# Nanobody variants against a Moraxella DUF6984 domain-containing protein

The target, a DUF6984 domain-containing protein from Moraxella: MLNNSINKRPLSPTELNLVLNLLAFCKYPYHLELPIEQTLVFDLTDDGGMGSFEFVREHIHDRQYAKPLIQAETYDTDGRKIMLEISIDEQGYLYQMDSWVADFNPLVSPLGTVTVLENIQVKD

The starting nanobody, numbered sequentially along its chain: QVQLVESGGGLVQAGGSLRLSCAASGSILSIPMMGWYRQAPGKQRELVAAIFSSGSIDYGDFVKGRFTISRGNAKNTVYLQMNSLSVEDTAVYYCAALVKLPNSPMPLYWGQGTQVTVSS

None of these binders was made or tested; all structures and binding outcomes are predictions.

## Round 1: S56R

Ser56, in the binder's CDR2, hydrogen-bonded to the target's Glu73 and Asn119. Given an arginine there, the nanobody was predicted to bind far worse, and the starting design remained the incumbent, the best so far. The variant could not be placed reliably on the target, which suggested that a site suited to a small hydroxyl accommodated a long, charged side chain poorly.

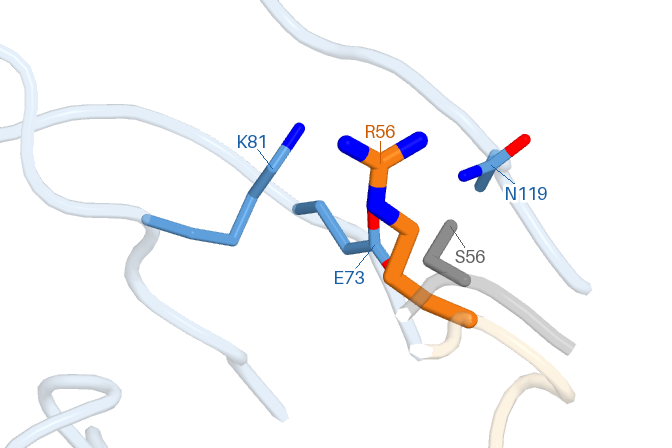
S56R beside target Glu73, Lys81 and Asn119, with the old side chain gray, the new one orange and target residues blue. Each close-up shows one of several predicted models, with close polar atoms joined by dashes; the text counts only contacts that most of the models share.

## Round 2: L108I

Leu108 in CDR3 rested against the target's Phe104. The model said that isoleucine strengthened the interface, and L108I was carried forward. Ile108 met the same ring, so the contacts alone did not explain the gain; perhaps the β-branched side chain fitted more snugly or steadied the backbone.

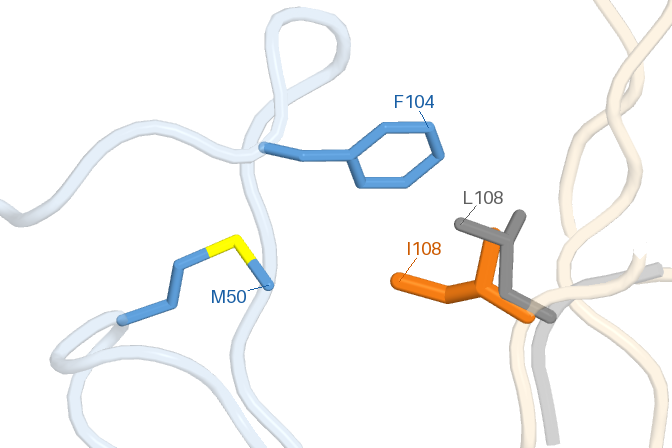
L108I with target Met50 and Phe104.

## Round 3: K100R

Lys100 in CDR3 lay against target Tyr65 and formed salt bridges with target Glu85 and Asp98. With arginine in its place, predicted binding went up, and K100R joined the incumbent. Arg100 kept those partners and added a hydrogen bond to target Gln96. Its flat guanidinium group spreads hydrogen-bond donors more widely than lysine's amine, which probably suited this cluster of acceptors on the target's strands.

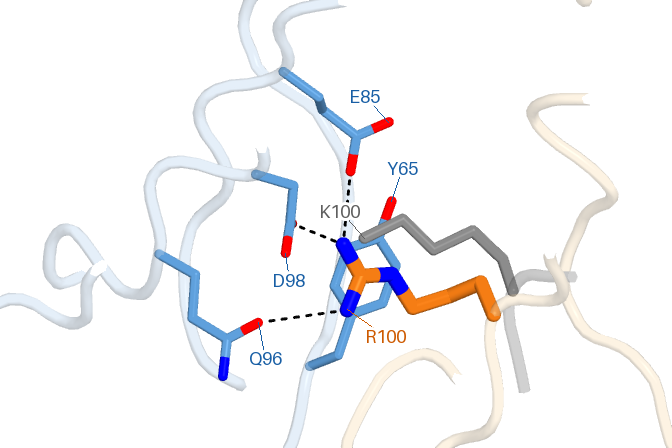
K100R among target Tyr65, Glu85, Gln96 and Asp98.

## Round 4: R100F

Phenylalanine next replaced the binder's Arg100, the partner of target Tyr65, Glu85, Gln96 and Asp98. There was reason to expect much weaker binding, and arginine stayed. No trustworthy complex emerged. An aromatic ring might have packed against the tyrosine, but it would presumably have covered the carboxylates without offering them a charge or a hydrogen bond.

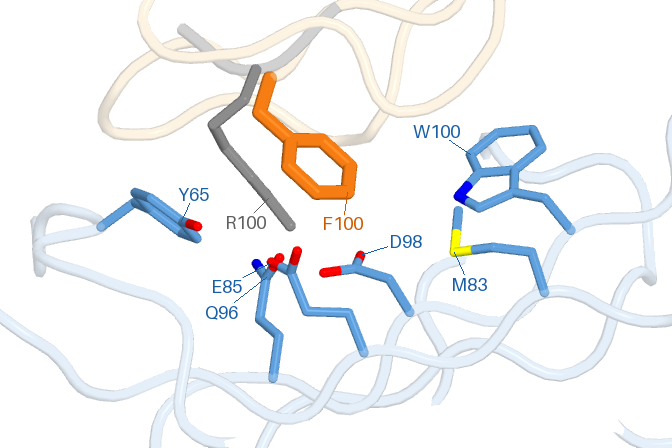
R100F laid onto the incumbent's pose, near target Tyr65, Glu85, Gln96 and Asp98.

## Round 5: S54R

Ser54 in CDR2 hydrogen-bonded to target Glu73. In the prediction, the S54R variant looked like a worse binder than the incumbent, and it was dropped. Arg54 did form a salt bridge with that glutamate and reached target Gln71 and Gln121, while the binder's Asn103 lost its hydrogen bond to target Gln64. The new ion pair may not have repaid the cost of desolvating and ordering so long a side chain.

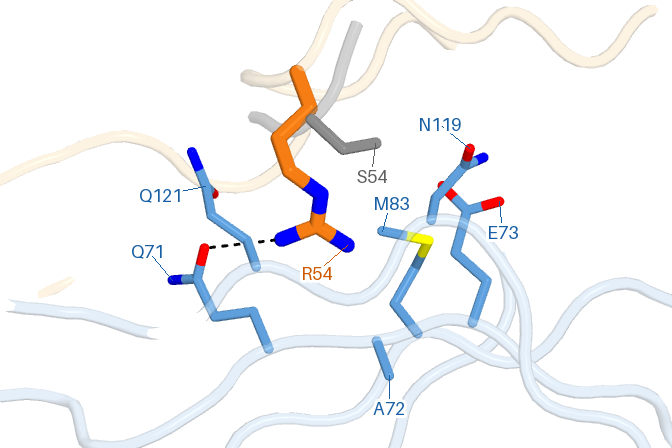
S54R with target Gln71, Glu73 and Gln121.

## Round 6: S56G + R100N + I108T

These mutations replaced the binder's Ser56, bonded to target Glu73 and Asn119; its Arg100, paired with target Glu85 and Asp98; and its Ile108, resting on target Phe104. Once they were made, the nanobody was expected to grip far more loosely than the incumbent, and none was kept.

The binder shifted on the target. Its Asn100 now hydrogen-bonded to target Gln71, while its Gly56 and Thr108 only grazed target Lys81 and Trp100, respectively. CDR2 picked up contacts, but binder Met33 left target Phe104 and binder Met106 left target Asp98. Losing the arginine was a plausible cause, although the effects could not be separated.

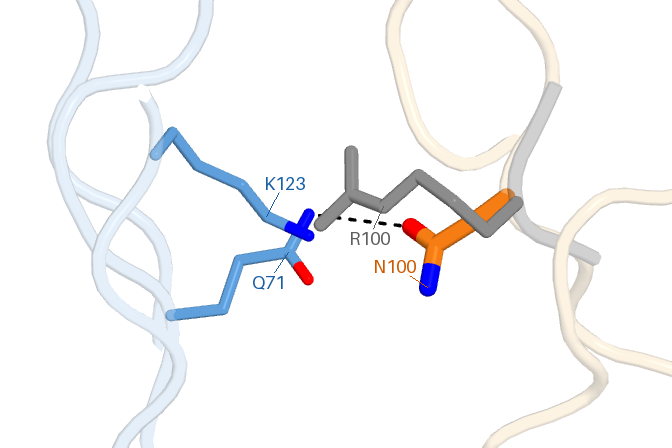
R100N near target Gln71 and Lys123, with the incumbent laid onto the variant's pose.

## Round 7: I57V

Ile57 in CDR2 made only glancing contact with target Lys81. Given a valine, the nanobody was predicted to bind about the same, so the incumbent stood. Val57 was just as peripheral, probably leaving little for the missing carbon to contribute. The bond from binder Asn103 to target Gln64 also disappeared, at no evident cost.

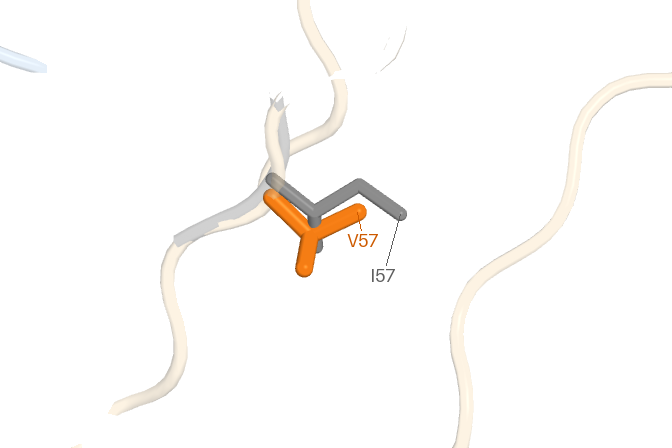
I57V, with no target residue near enough to draw.

## Round 8: L29T + M33W + R100L

In CDR1, Leu29 brushed target Tyr65 and Met33 lay against target Ala102 and Phe104; in CDR3, Arg100 held the target's acidic pair. The model said that the combined mutations greatly weakened the interface, and they were discarded. It found no convincing placement. Tryptophan may have crowded the target loop, and leucine could not replace the salt bridges, but this round did not apportion the blame.

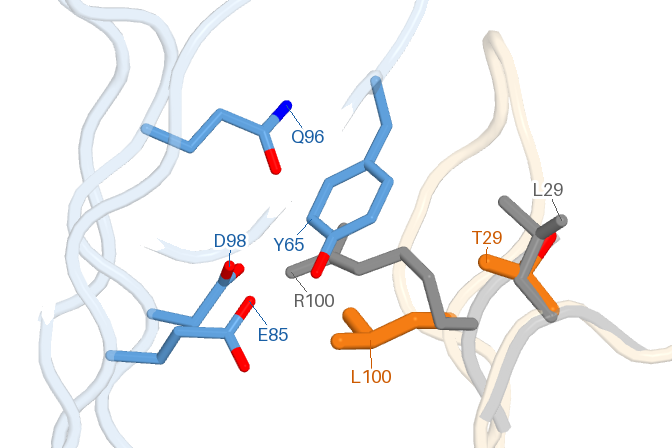
R100L and L29T laid onto the incumbent's pose, near target Tyr65, Glu85, Gln96 and Asp98.

## Round 9: S56R

S56R came up again, now in a binder carrying L108I and K100R, whose Ser56 still bonded to target Glu73 and Asn119. Predicted binding fell sharply, and serine was retained. This time there was a complex to inspect: Arg56 formed a salt bridge with target Glu73 but also pressed against the positively charged target Lys81. Repulsion and crowding there could account for both this result and that of round 1.

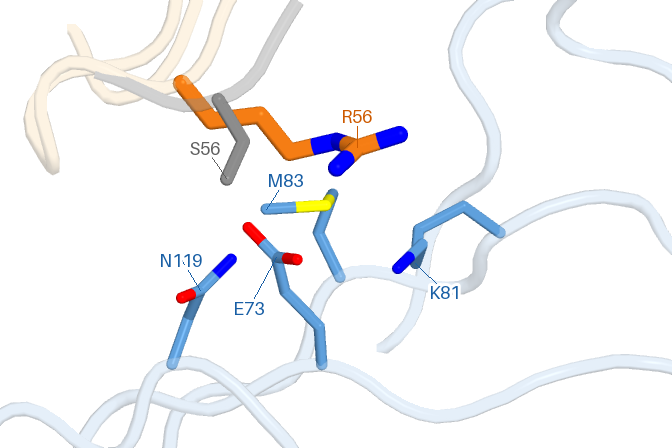
S56R with target Glu73, Lys81, Met83 and Asn119.

## Round 10: R100L

Here leucine alone replaced the binder's Arg100, which engaged target Tyr65, Glu85, Gln96 and Asp98. There was reason to expect far weaker binding, so the incumbent was unchanged. The nanobody settled differently, leaving its Leu100 in marginal contact with target Gln71 and Lys123. New packing elsewhere, such as binder Leu98 on target Met83, did not compensate. Every variant lacking a positive charge at binder position 100 had fared badly, pointing to the salt bridges as an anchor.

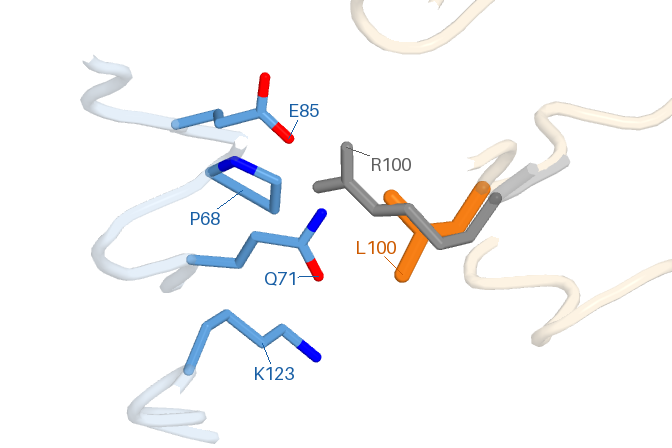
R100L near target Pro68, Gln71, Glu85 and Lys123, with the incumbent laid onto the variant's pose.

## Round 11: N103D

Asn103 in CDR3 leaned on target Gln64 and hydrogen-bonded to it. As modelled, the N103D variant looked like a better binder, and it became the incumbent. The new aspartate hardly reached that glutamine. Elsewhere, binder Pro32 met target Met83, binder Tyr37 met the target's own Asp103, and binder Ser53 bonded to target Gln71, while binder Leu47 left target Ala102. The local contacts did not explain the gain, which may have come from a small resettling of the interface.

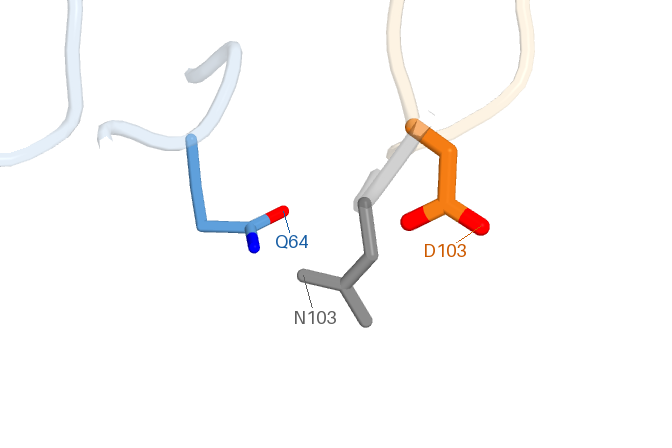
N103D beside target Gln64.

## Round 12: M33Q + F52Q + S104G

Met33 in CDR1 touched target Ala102 and Phe104, and Phe52 in CDR2 lay across target Glu73, Lys81 and Met83. Ser104 in CDR3 hydrogen-bonded to target Tyr95 and Gln96. Once these were mutated, the nanobody was expected to grip more tightly than the incumbent, and all three changes were kept.

Both new glutamines hydrogen-bonded to target Trp100. Gln33 also preserved the methionine's packing and bonded to the backbone of target Ala102, while Gly104 engaged target Tyr95 and Gln96 through its own backbone. Binder Asp58 gained a salt bridge with target Lys81, though binder Ser53 lost its hydrogen bonds. Glutamine can both pack and hydrogen-bond, which plausibly suited this partly polar surface, but no single mutation could be credited.

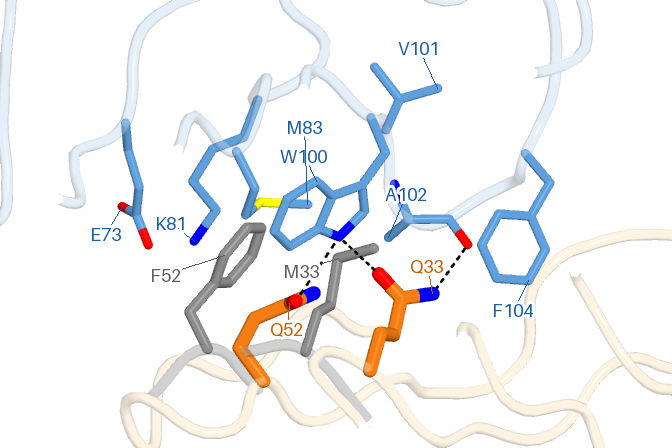
M33Q and F52Q with target Lys81, Met83, Trp100, Ala102 and Phe104.

## Round 13: P105H + M106K + I108V

Along CDR3, Pro105 sat against target Leu44, Met106 against target Asp98 and Trp100, and Ile108 against target Phe104. Given these mutations, the nanobody was predicted to bind worse, and they were set aside.

His105 only skimmed target Asp46. Lys106 formed salt bridges with target Asp47 and Asp98 but no longer covered the tryptophan, and Val108 touched target Asp47 and Phe104. Binder Ser56 also lost its bond to target Glu73. Taken together, the new ion pairs were probably a poor trade for the nonpolar packing given up.

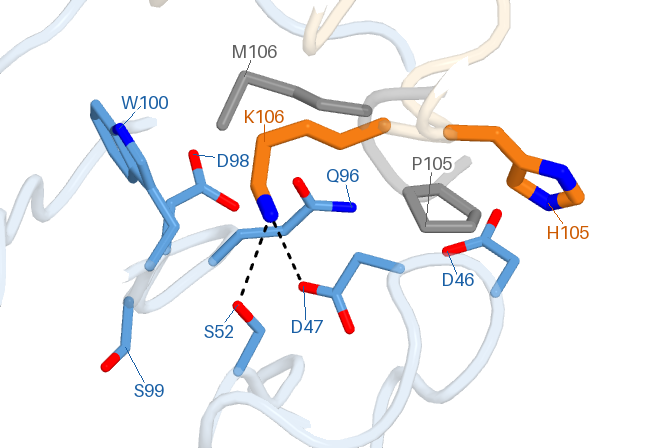
M106K and P105H with target Asp46, Asp47, Asp98 and Trp100.

## Round 14: P32L

Pro32 in CDR1 rested on target Trp100. The model said that leucine left the interface about as strong, and proline stayed. Leu32 met the same ring, suggesting that either nonpolar side chain would serve. CDR3 lost hydrogen bonds to target Gln96 and the Tyr65 backbone, and the contacts did not reveal why that cost so little.

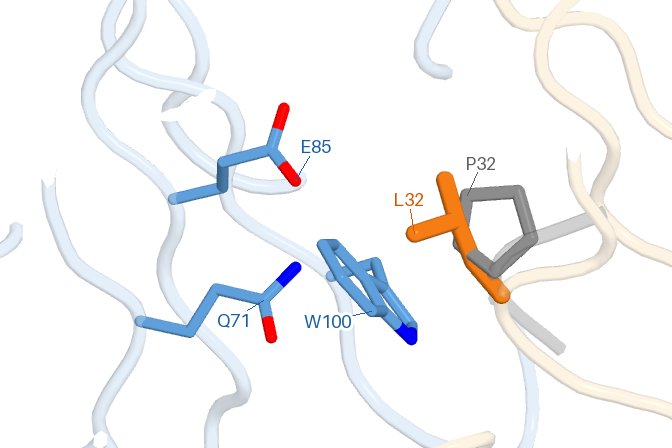
P32L with target Gln71, Glu85 and Trp100.

## Round 15: A96W

Ala96, at the base of CDR3, was just within reach of target Phe104. With tryptophan there, predicted binding dropped steeply, and the mutation was rejected. The variant had no dependable binding mode. Binder Tyr37, Leu98, Ile108 and Trp110 already surrounded the target's phenylalanine, so an indole probably took up space that the ring needed.

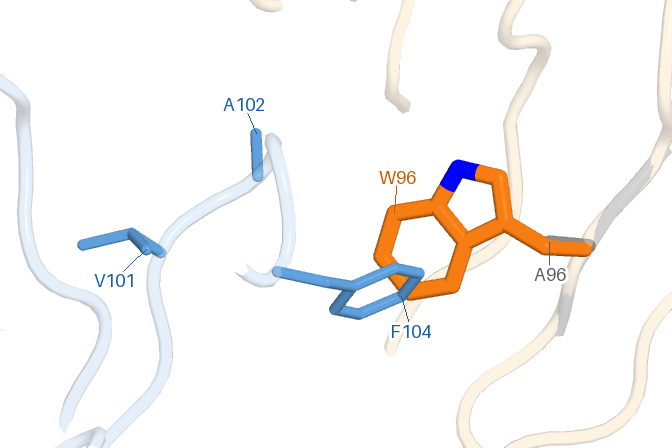
A96W laid onto the incumbent's pose, near target Val101, Ala102 and Phe104.

## Round 16: P102L

Pro102 in CDR3 made a main-chain hydrogen bond with the backbone of target Tyr65. There was reason to expect that leucine made binding neither appreciably stronger nor weaker, and it was not adopted. Leu102 kept the bond and added contact with target Gln64. The position seemed to work mainly through its backbone, which both residues supplied.

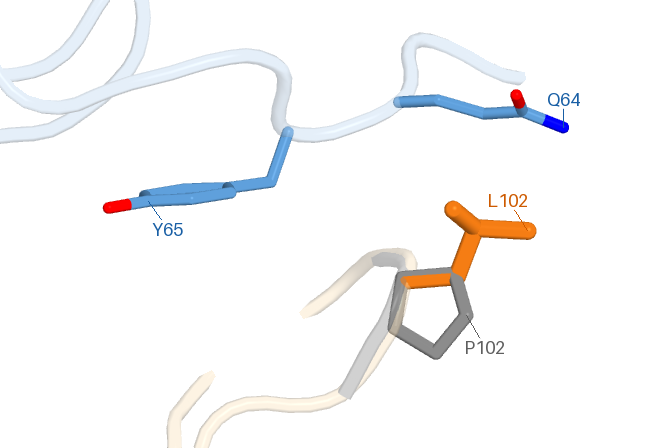
P102L beside target Gln64 and Tyr65.

## The final design: M33Q + F52Q + K100R + N103D + S104G + L108I

The best design was the incumbent from round 12, predicted to bind far better than the start, with a confidently modelled interface.

Its sequence: QVQLVESGGGLVQAGGSLRLSCAASGSILSIPQMGWYRQAPGKQRELVAAIQSSGSIDYGDFVKGRFTISRGNAKNTVYLQMNSLSVEDTAVYYCAALVRLPDGPMPIYWGQGTQVTVSS

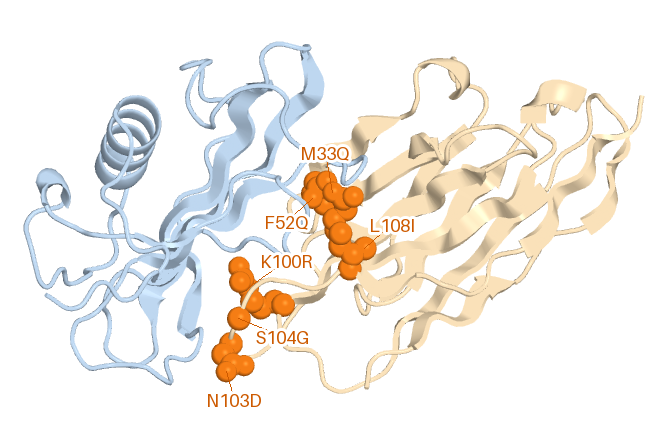
The final complex, with the target pale blue, the binder pale orange and side chains that differ from the start as orange spheres.

## What this target wants from a binder

The predictions favored a positive charge at binder position 100, with arginine preferred to lysine, facing target Glu85, Asp98 and Gln96. They also favored a largely nonpolar cradle for target Phe104, built from binder Tyr37, Leu98, Ile108 and Trp110, with a small residue at 96. Binder Pro32, Leu98 and Met106 covered target Trp100, and binder Pro105 met target Leu44.

Around that core, the preferred design had a small hydroxyl at binder position 56 and Asp58 opposite target Lys81. Glutamines at binder positions 33 and 52 and glycine at 104 were favored as a set, and aspartate at 103 for less obvious reasons. Binder positions 32, 57 and 102 tolerated the aliphatic replacements tried.

The predictions argued against an uncharged residue at binder position 100, tryptophan at 96, arginine at 54 or 56, and the combination P105H + M106K + I108V. Several variants gained salt bridges and still lost predicted affinity, so a new charge is best judged against its neighbours and the contacts it displaces.